Side chain changes in a minibinder against HisH

The starting design was a helical minibinder of 70 residues, with its first and second helices resting against HisH, a subunit of imidazole glycerol phosphate synthase from Aeromonadales. Nothing was measured in a lab; every structure and outcome was computed.

The target sequence: MKLCIIDTKSANLNSVVQALKRLDVEPIITSETDILNKADKLILPGVGTASAVMSGINDGFLYDFILNTKKPLLGICLGMQVLGAASAEVPLNSDLEEIKTLNIVSGKVRQLHGDDIILPHMGWNTVSHSDHPLFKGIKQDAYFYFVHSFAMDVGDYTIGTCEYGVKFTAALCRDNFMGVQFHPEKSGSVGAMLLNNFIKL

The starting binder: QEEVDPNEFQDYLIKKAGMTLNELHFIARANELLEQAKNGKKVVVDKERYKRLKEKIAEELKEFLKEKSQ

In silico complex, binder last:
């Protein structure tokens, strides 16, 4: 089984690589579509900003590759967020209200808000989830590790939710595309179980 | 092996030790800020609250592990 991590040049990938190695998977990190086309499964990572991740995707043929792939793909954190239609996380001092993202799901990403919350949402929090295979063997309201200030609205693509000020999409699925807002690579045994479920799809 | 199961311990801290989600998130944020301070960034952290909550978590960890070994 060949697993590729799509290199958007915007993320430190070491934690994800080490988590996969602990599951006996040696990932190939690349932006080359010739290599990505040979993969069985894909991970789209992301930390930093939505504009940086989209810039990495737009710098080559990755945009068309991601939109057209039928391979199982897991977006992690910002990698999930860019699967949506748009993000309100605009560059500092930008006049834009939002930036366009991949539009694979219709969800929009907005800043978390609510009475008496502090940003970023950082730490362990619970996820209420469906029986989607990604969550096989994972209890309801299991704790995952979050670090984010923006989140995607709940919609028909949502397979897991979390509350922090508002209820938001913690996990999504549309066809071959899956995504999680949390960091499974930092979420202990439950995060490892989720990654293993993805690997075994 | 040596790692505490975060799911079991987070649940214990909230349900048995009486800690709140806000207190645990404060610790997570404070840890990150103090790491940034090691790299030269100026940070503001309520150090009295941090010390108090960190000590509570350490004591609760001892109790959690003691109960699991029985």
């Amino acid at each position: 089984m060949k697993l590729c991590i799509i290199d958007t040049k915007s993320a430190n990938l070491n934690s994800v690589v080490q988590a996969l190695k602990r599951l006996d998977v040696e990932p190939i990190i690349t932006s080359e579509t010739d290599i990505l086309n040979k993969a069985d499964k894909l991970i789209l990572p992301g930390v930093g900003t939505a504009s940086a991740v989209m810039s990495g995707i737009n710098d080559g043929f990755l945009y068309d590759f991601i939109l057209n792939t039928k391979k199982p793909l897991l977006g992690i954190c910002l990698g999930m967020q860019v699967l949506g239609a748009a993000s309100a996380e605009v560059p500092l001092n930008s006049d834009l209200e939002e930036i366009k993202t991949l539009n694979i799901v219709s969800g929009k990403v907005r800043q978390l808000h609510g009475d008496d919350i502090i940003l970023p949402h950082m730490g362990w929090n619970t996820v209420s989830h469906s029986d989607h295979p990604l969550f096989k063997g994972i209890k309801q309201d299991a704790y995952f590790y979050f670090v984010h200030s923006f989140a995607m609205d709940v919609g028909d693509y949502t397979i897991g939710t979390c509350e922090y000020g508002v209820k938001f999409t913690a996990a999504l699925c549309r066809d071959n595309f899956m995504g999680v807002q949390f960091h499974p690579e930092k979420s202990g045994s439950v995060g490892a179980m989720l990654l293993n479920n993805f690997i075994k799809l | 092996q040596e790692e505490v199961d975060p799911n079991e311990f987070q649940d214990y801290l909230i349900k048995k030790a009486g800690m709140t989600l806000n207190e645990l998130h404060f610790i997570a944020r404070a840890n990150e800020l103090l790491e940034q301070a090691k790299n030269g960034k100026k940070v503001v952290v309520d150090k009295e609250r941090y010390k108090r909550l960190k000590e509570k978590i350490a004591e609760e960890l001892k109790e959690f592990l003691k109960e699991k070994s029985q």

On the binder's first helix, P6, N7, Q10, D11 and I14 covered a patch formed by the target's W124, Y143 and V190. On its second helix, H25, A28 and E32 gathered around the target's M122, while R29 reached the target's I118. I'll compare each variant with the best design up to that point, which I'll call the reference. Mutations are always in the binder.

With R29K, the binder was predicted to hold the target less firmly. Arginine had rested against I118 in a target loop, and the lysine variant could not be placed reliably. Both residues are positive, so I infer that arginine's longer reach or flat guanidinium group mattered beyond its charge.

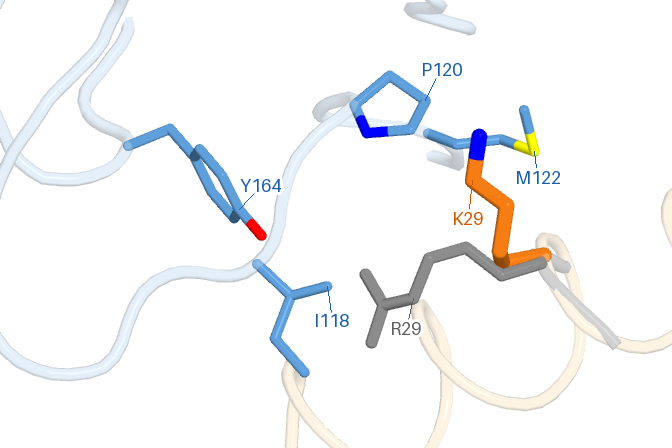
R29K is overlaid on the reference pose near target I118, P120, M122 and Y164, with the old side chain gray, the new one orange and target residues blue. In every panel, a dashed line is a polar contact in that particular model; some don't hold up in repeat predictions, and the text doesn't count them.

P6A, in the first helix, was expected to raise affinity for the target. Alanine lay against the target's W124 just as proline had, so the contacts don't explain the gain. Perhaps a smaller, less constrained residue let the helix settle better. This variant became the reference.

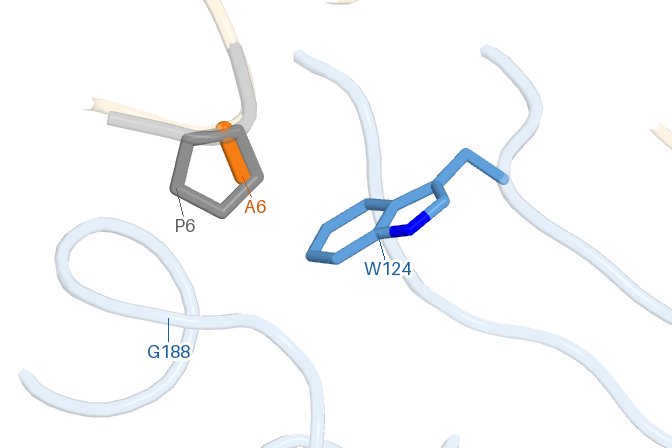
P6A is shown beside target W124 and G188.

If H25I was introduced, the prediction went, binding would weaken sharply. Histidine had fitted against the target's M122, G123 and Y164 and hydrogen bonded to the backbone of W124. The variant had no dependable placement, plausibly because isoleucine offers neither a flat ring nor a side chain hydrogen bond.

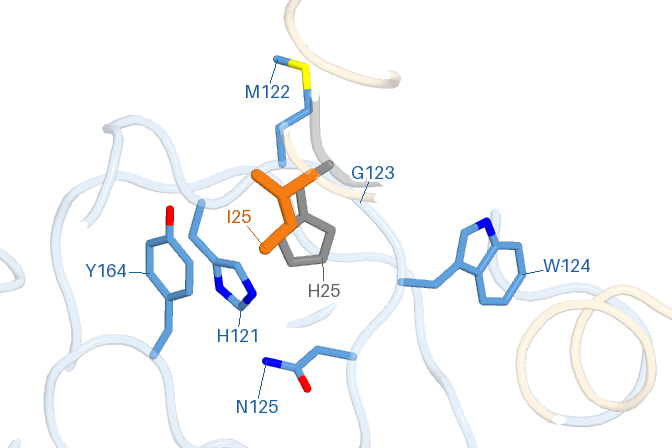
H25I is shown among target M122, G123, W124 and Y164.

For D5E, the computed verdict was weaker binding. This binder loop residue hydrogen bonded to the target's S189 as either aspartate or glutamate. With the charge and the bond both preserved, the contacts gave no clear reason for the loss.

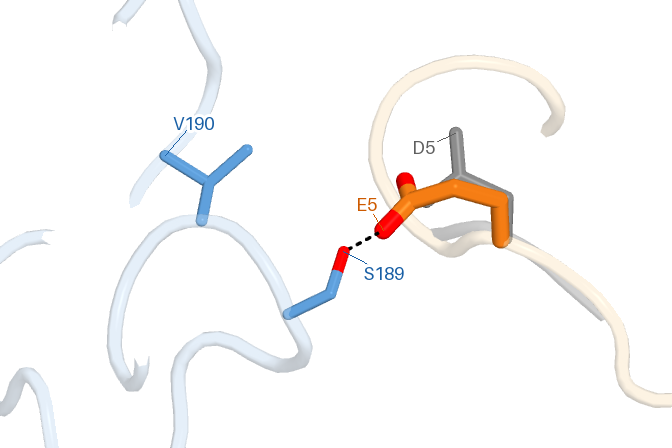
D5E appears next to target S189 and V190.

With Q10V, L53R and A58P together, the modelled binder held the target far less firmly. Q10 had lain against the target's W124 and Y143, whereas L53 and A58, in the third helix, made no lasting contact. No clear binding arrangement emerged. Valine may have fitted poorly, or proline may have disrupted its helix, but the effects could not be separated.

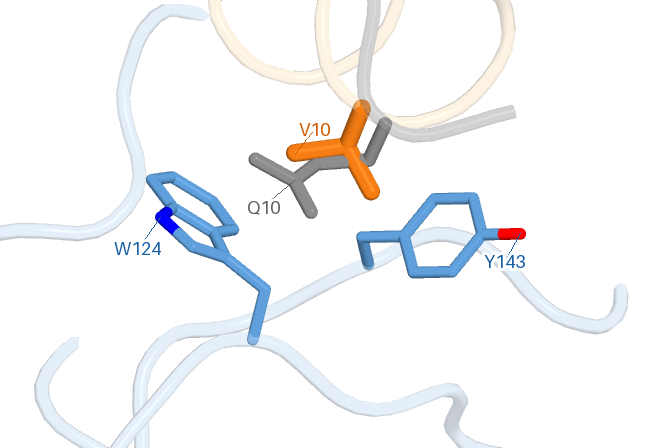
Q10V is shown with target W124 and Y143.

N7E was expected to lower affinity greatly. Asparagine had hydrogen bonded to the backbone of the target's Y143 while nestling against that residue and V190. The variant's position was uncertain. An amide can donate a hydrogen bond and a carboxylate cannot, and a charge would probably be costly in such a sheltered spot.

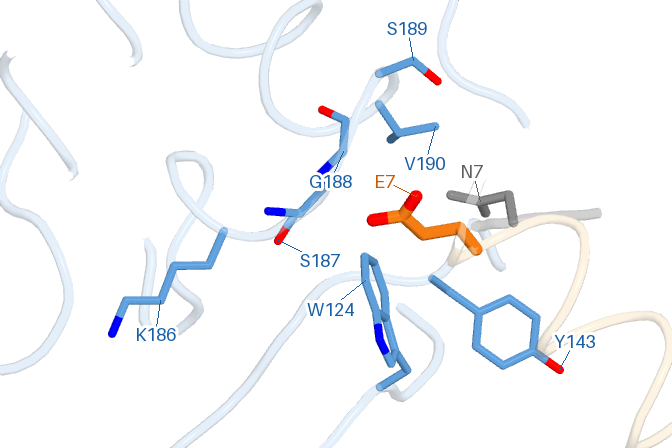
N7E is overlaid on the reference pose near target W124, Y143, S189 and V190.

If I14E was introduced, binding was predicted to weaken severely. Isoleucine, further along the first helix, had leaned on the target's Y143, and the glutamate variant found no convincing fit. The likely cost was putting a charge where a hydrophobic side chain had met the tyrosine.

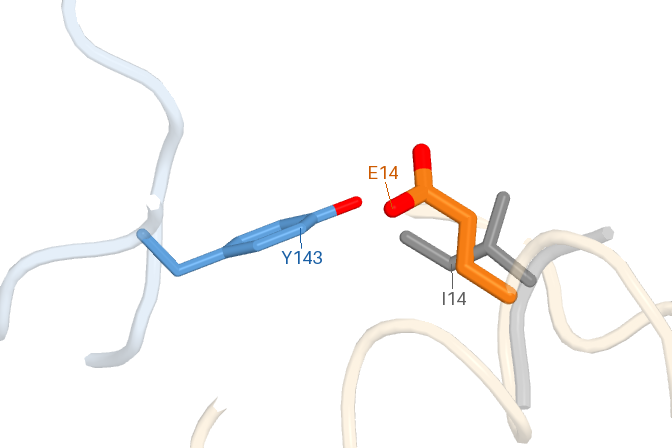
I14E is overlaid on the reference pose beside target Y143.

For Q10A, H25N and R29V together, the calculations pointed to much weaker binding. In the reference, Q10 met the target's W124 and Y143, H25 bonded to the backbone of W124, and R29 touched I118 and M122. Every replacement was smaller, and the complex could not be modelled with confidence. I suspect too much contact surface was lost, though no single mutation can take the blame.

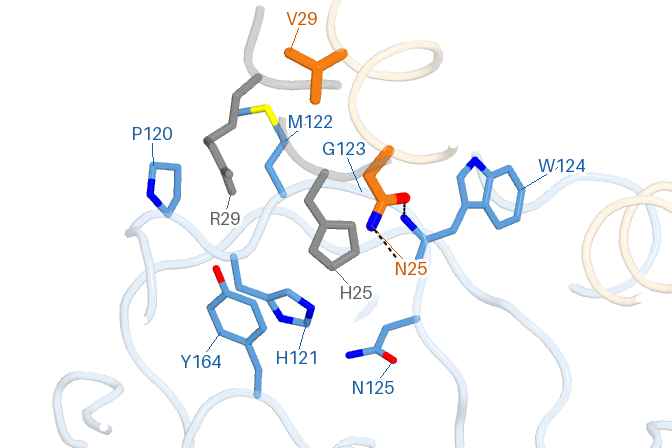
H25N and R29V are shown with target P120, M122, W124 and Y164.

With L21I, the binder was predicted to hold the target much less firmly. This leucine in the second helix only grazed the target's W124 and N125, yet the variant had no reliable placement. Such light contact hardly explains the result. Isoleucine branches closer to the backbone, which may have disturbed the helix or the binder's own packing.

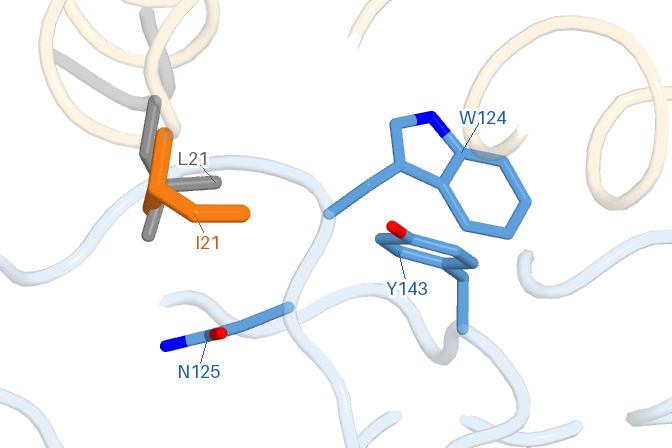
L21I appears near target W124, N125 and Y143.

The combination of Q10I, A28D and R29F was expected to raise affinity. Isoleucine kept glutamine's partners, the target's W124 and Y143, while offering those aromatic residues a more hydrophobic surface. Aspartate kept alanine's contact with the target's M122 and added a hydrogen bond to Y145. Phenylalanine still touched the target's I118 but no longer M122. Elsewhere, the binder's L21 came to rest on Y143, and its H25 lost contact with M122. This comparison could not apportion the credit, and all three mutations passed into the new reference alongside A6.

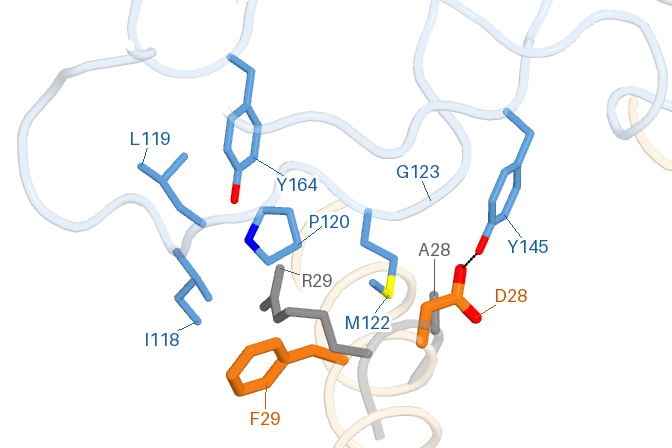
R29F and A28D are shown among target I118, M122, Y145 and Y164.

If E2A, A6L and I10V were introduced together, predicted binding fell steeply. E2, in a loop, had no persistent contact, but A6 and I10 both met the target's W124, and I10 also met Y143. The variant's placement was unresolved. Leucine might have crowded the tryptophan, or valine might have covered the rings too sparsely.

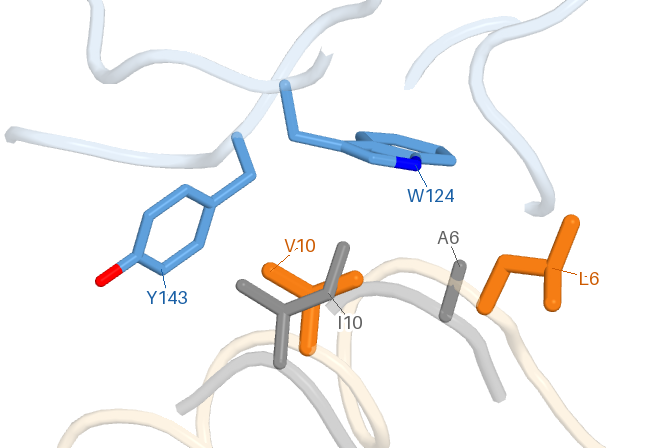
I10V and A6L are shown beside target W124 and Y143.

For F29R, the computed verdict was stronger binding. Phenylalanine had simply rested on the target's I118. Arginine lay against I118 and M122 and hydrogen bonded to Y164 and to the backbone of I118 and P120, while the binder's H25 regained M122. These target loops apparently suited a long side chain tipped with hydrogen bond donors. The variant became the reference, and with arginine restored, its advantage over the P6A design belonged to Q10I and A28D as a pair.

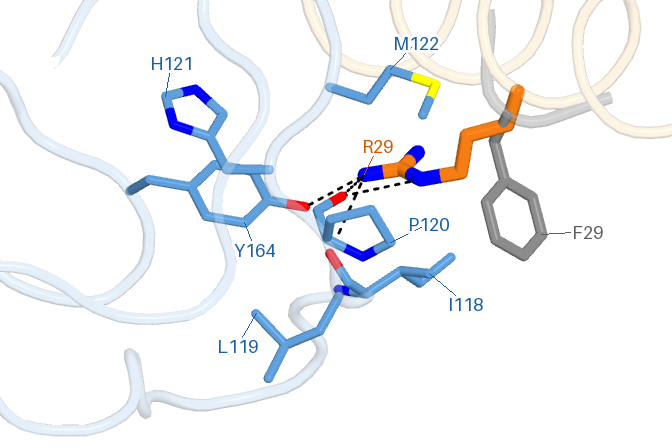
F29R is shown among target I118, P120, M122 and Y164.

With N7Q, the modelled binder held the target far less firmly. Like asparagine, glutamine bonded to the backbone of the target's Y143 and touched Y143 and V190, so the contacts leave the drop unexplained. Fitting an extra methylene group into the same space may have strained the geometry.

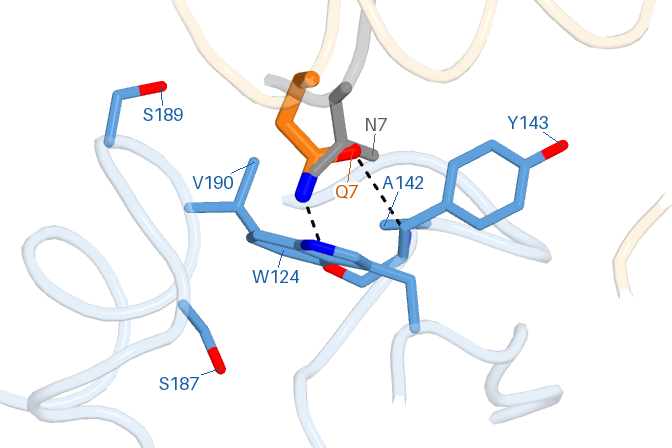
N7Q appears with target A142, Y143, S189 and V190.

I10W was expected to lower affinity substantially. Tryptophan still met the target's W124 and Y143, but the binder's L21 came away from Y143, and its D28 lost the hydrogen bond to Y145. My reading is that the bulky ring propped the interface open, so a change on the first helix cost contacts on the second.

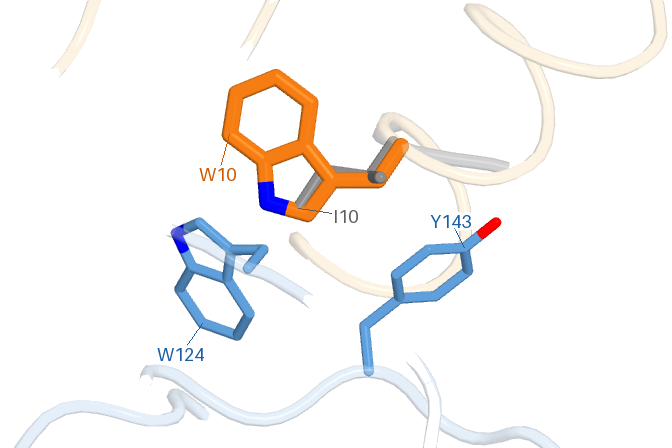
I10W is shown against target W124 and Y143.

If D5E, N7Y and I14T were introduced together, binding was predicted to weaken greatly. D5 had bonded to the target's S189 and N7 to the backbone of Y143, while I14 by now only brushed that tyrosine. No trustworthy arrangement emerged. Given the other results at position 7, I suspect N7Y, although it was never tested alone.

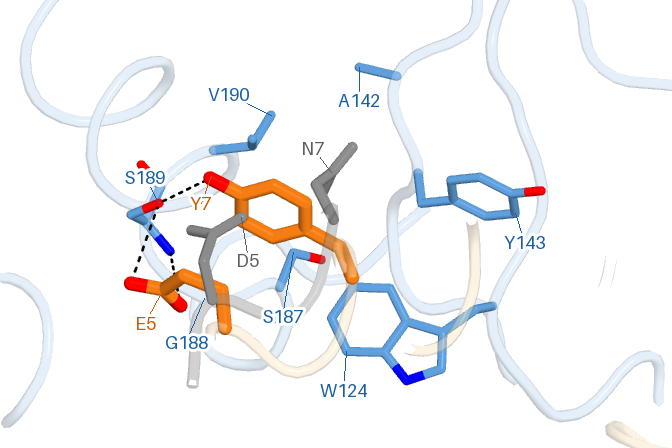
N7Y and D5E are shown near target Y143, S189 and V190.

For D5E alone on this reference, the calculations suggested roughly unchanged binding. Glutamate kept the hydrogen bond to the target's S189 and also pressed against it, without evident benefit, so D5 stayed. The same mutation had been unfavorable earlier, which suggests that its effect depended on the surrounding interface.

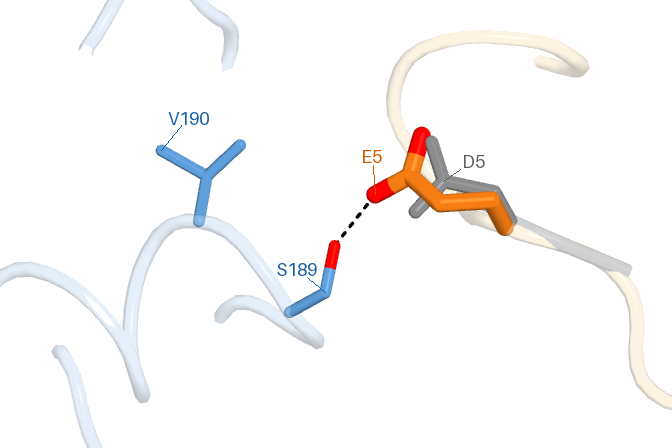
D5E is shown beside target S189 and V190.

The best design overall was therefore the one produced by F29R. It differed from the start by P6A, Q10I and A28D, its interface was modelled with confidence, and it was predicted to bind far better than the starting design.

Its sequence: QEEVDANEFIDYLIKKAGMTLNELHFIDRANELLEQAKNGKKVVVDKERYKRLKEKIAEELKEFLKEKSQ

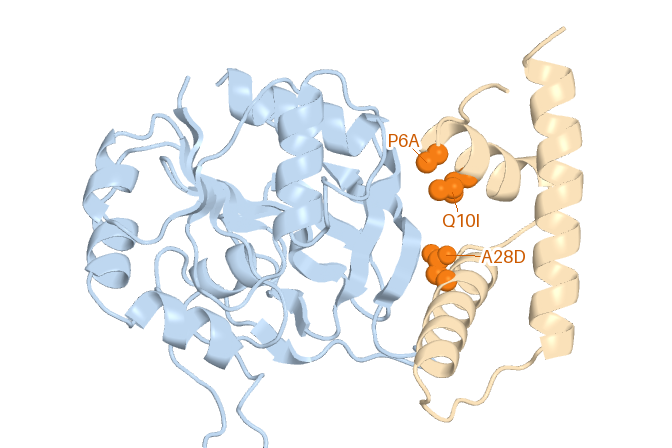
The whole final complex is shown with the target pale blue, the binder pale orange and the side chains that differ from the start as orange spheres.

So what did this target want from a binder? Around the target's W124, Y143 and V190, the predictions favored a small alanine at binder position 6, asparagine's short amide bonding to the backbone at 7, and a medium-sized hydrophobic residue, isoleucine, at 10. They also favored keeping the binder's I14 and L21, even when their contacts looked light. At position 5, aspartate reached the target's S189 and did at least as well as glutamate.

Around the target's M122, they favored histidine at binder position 25 and arginine at 29, each combining close packing with hydrogen bonding to the target's backbone. Aspartate at 28 bonded to the target's Y145, though its benefit was seen only together with I10. The binder's E32 also touched M122 but was never varied.

The predictions argued against a longer or charged residue at 7, a bulky ring at 10, an acid at 14, isoleucine at 21 or 25, and lysine or phenylalanine at 29. Even swaps between close chemical relatives could be costly here, so the favored side chains were those whose length and shape suited the site as well as their chemistry.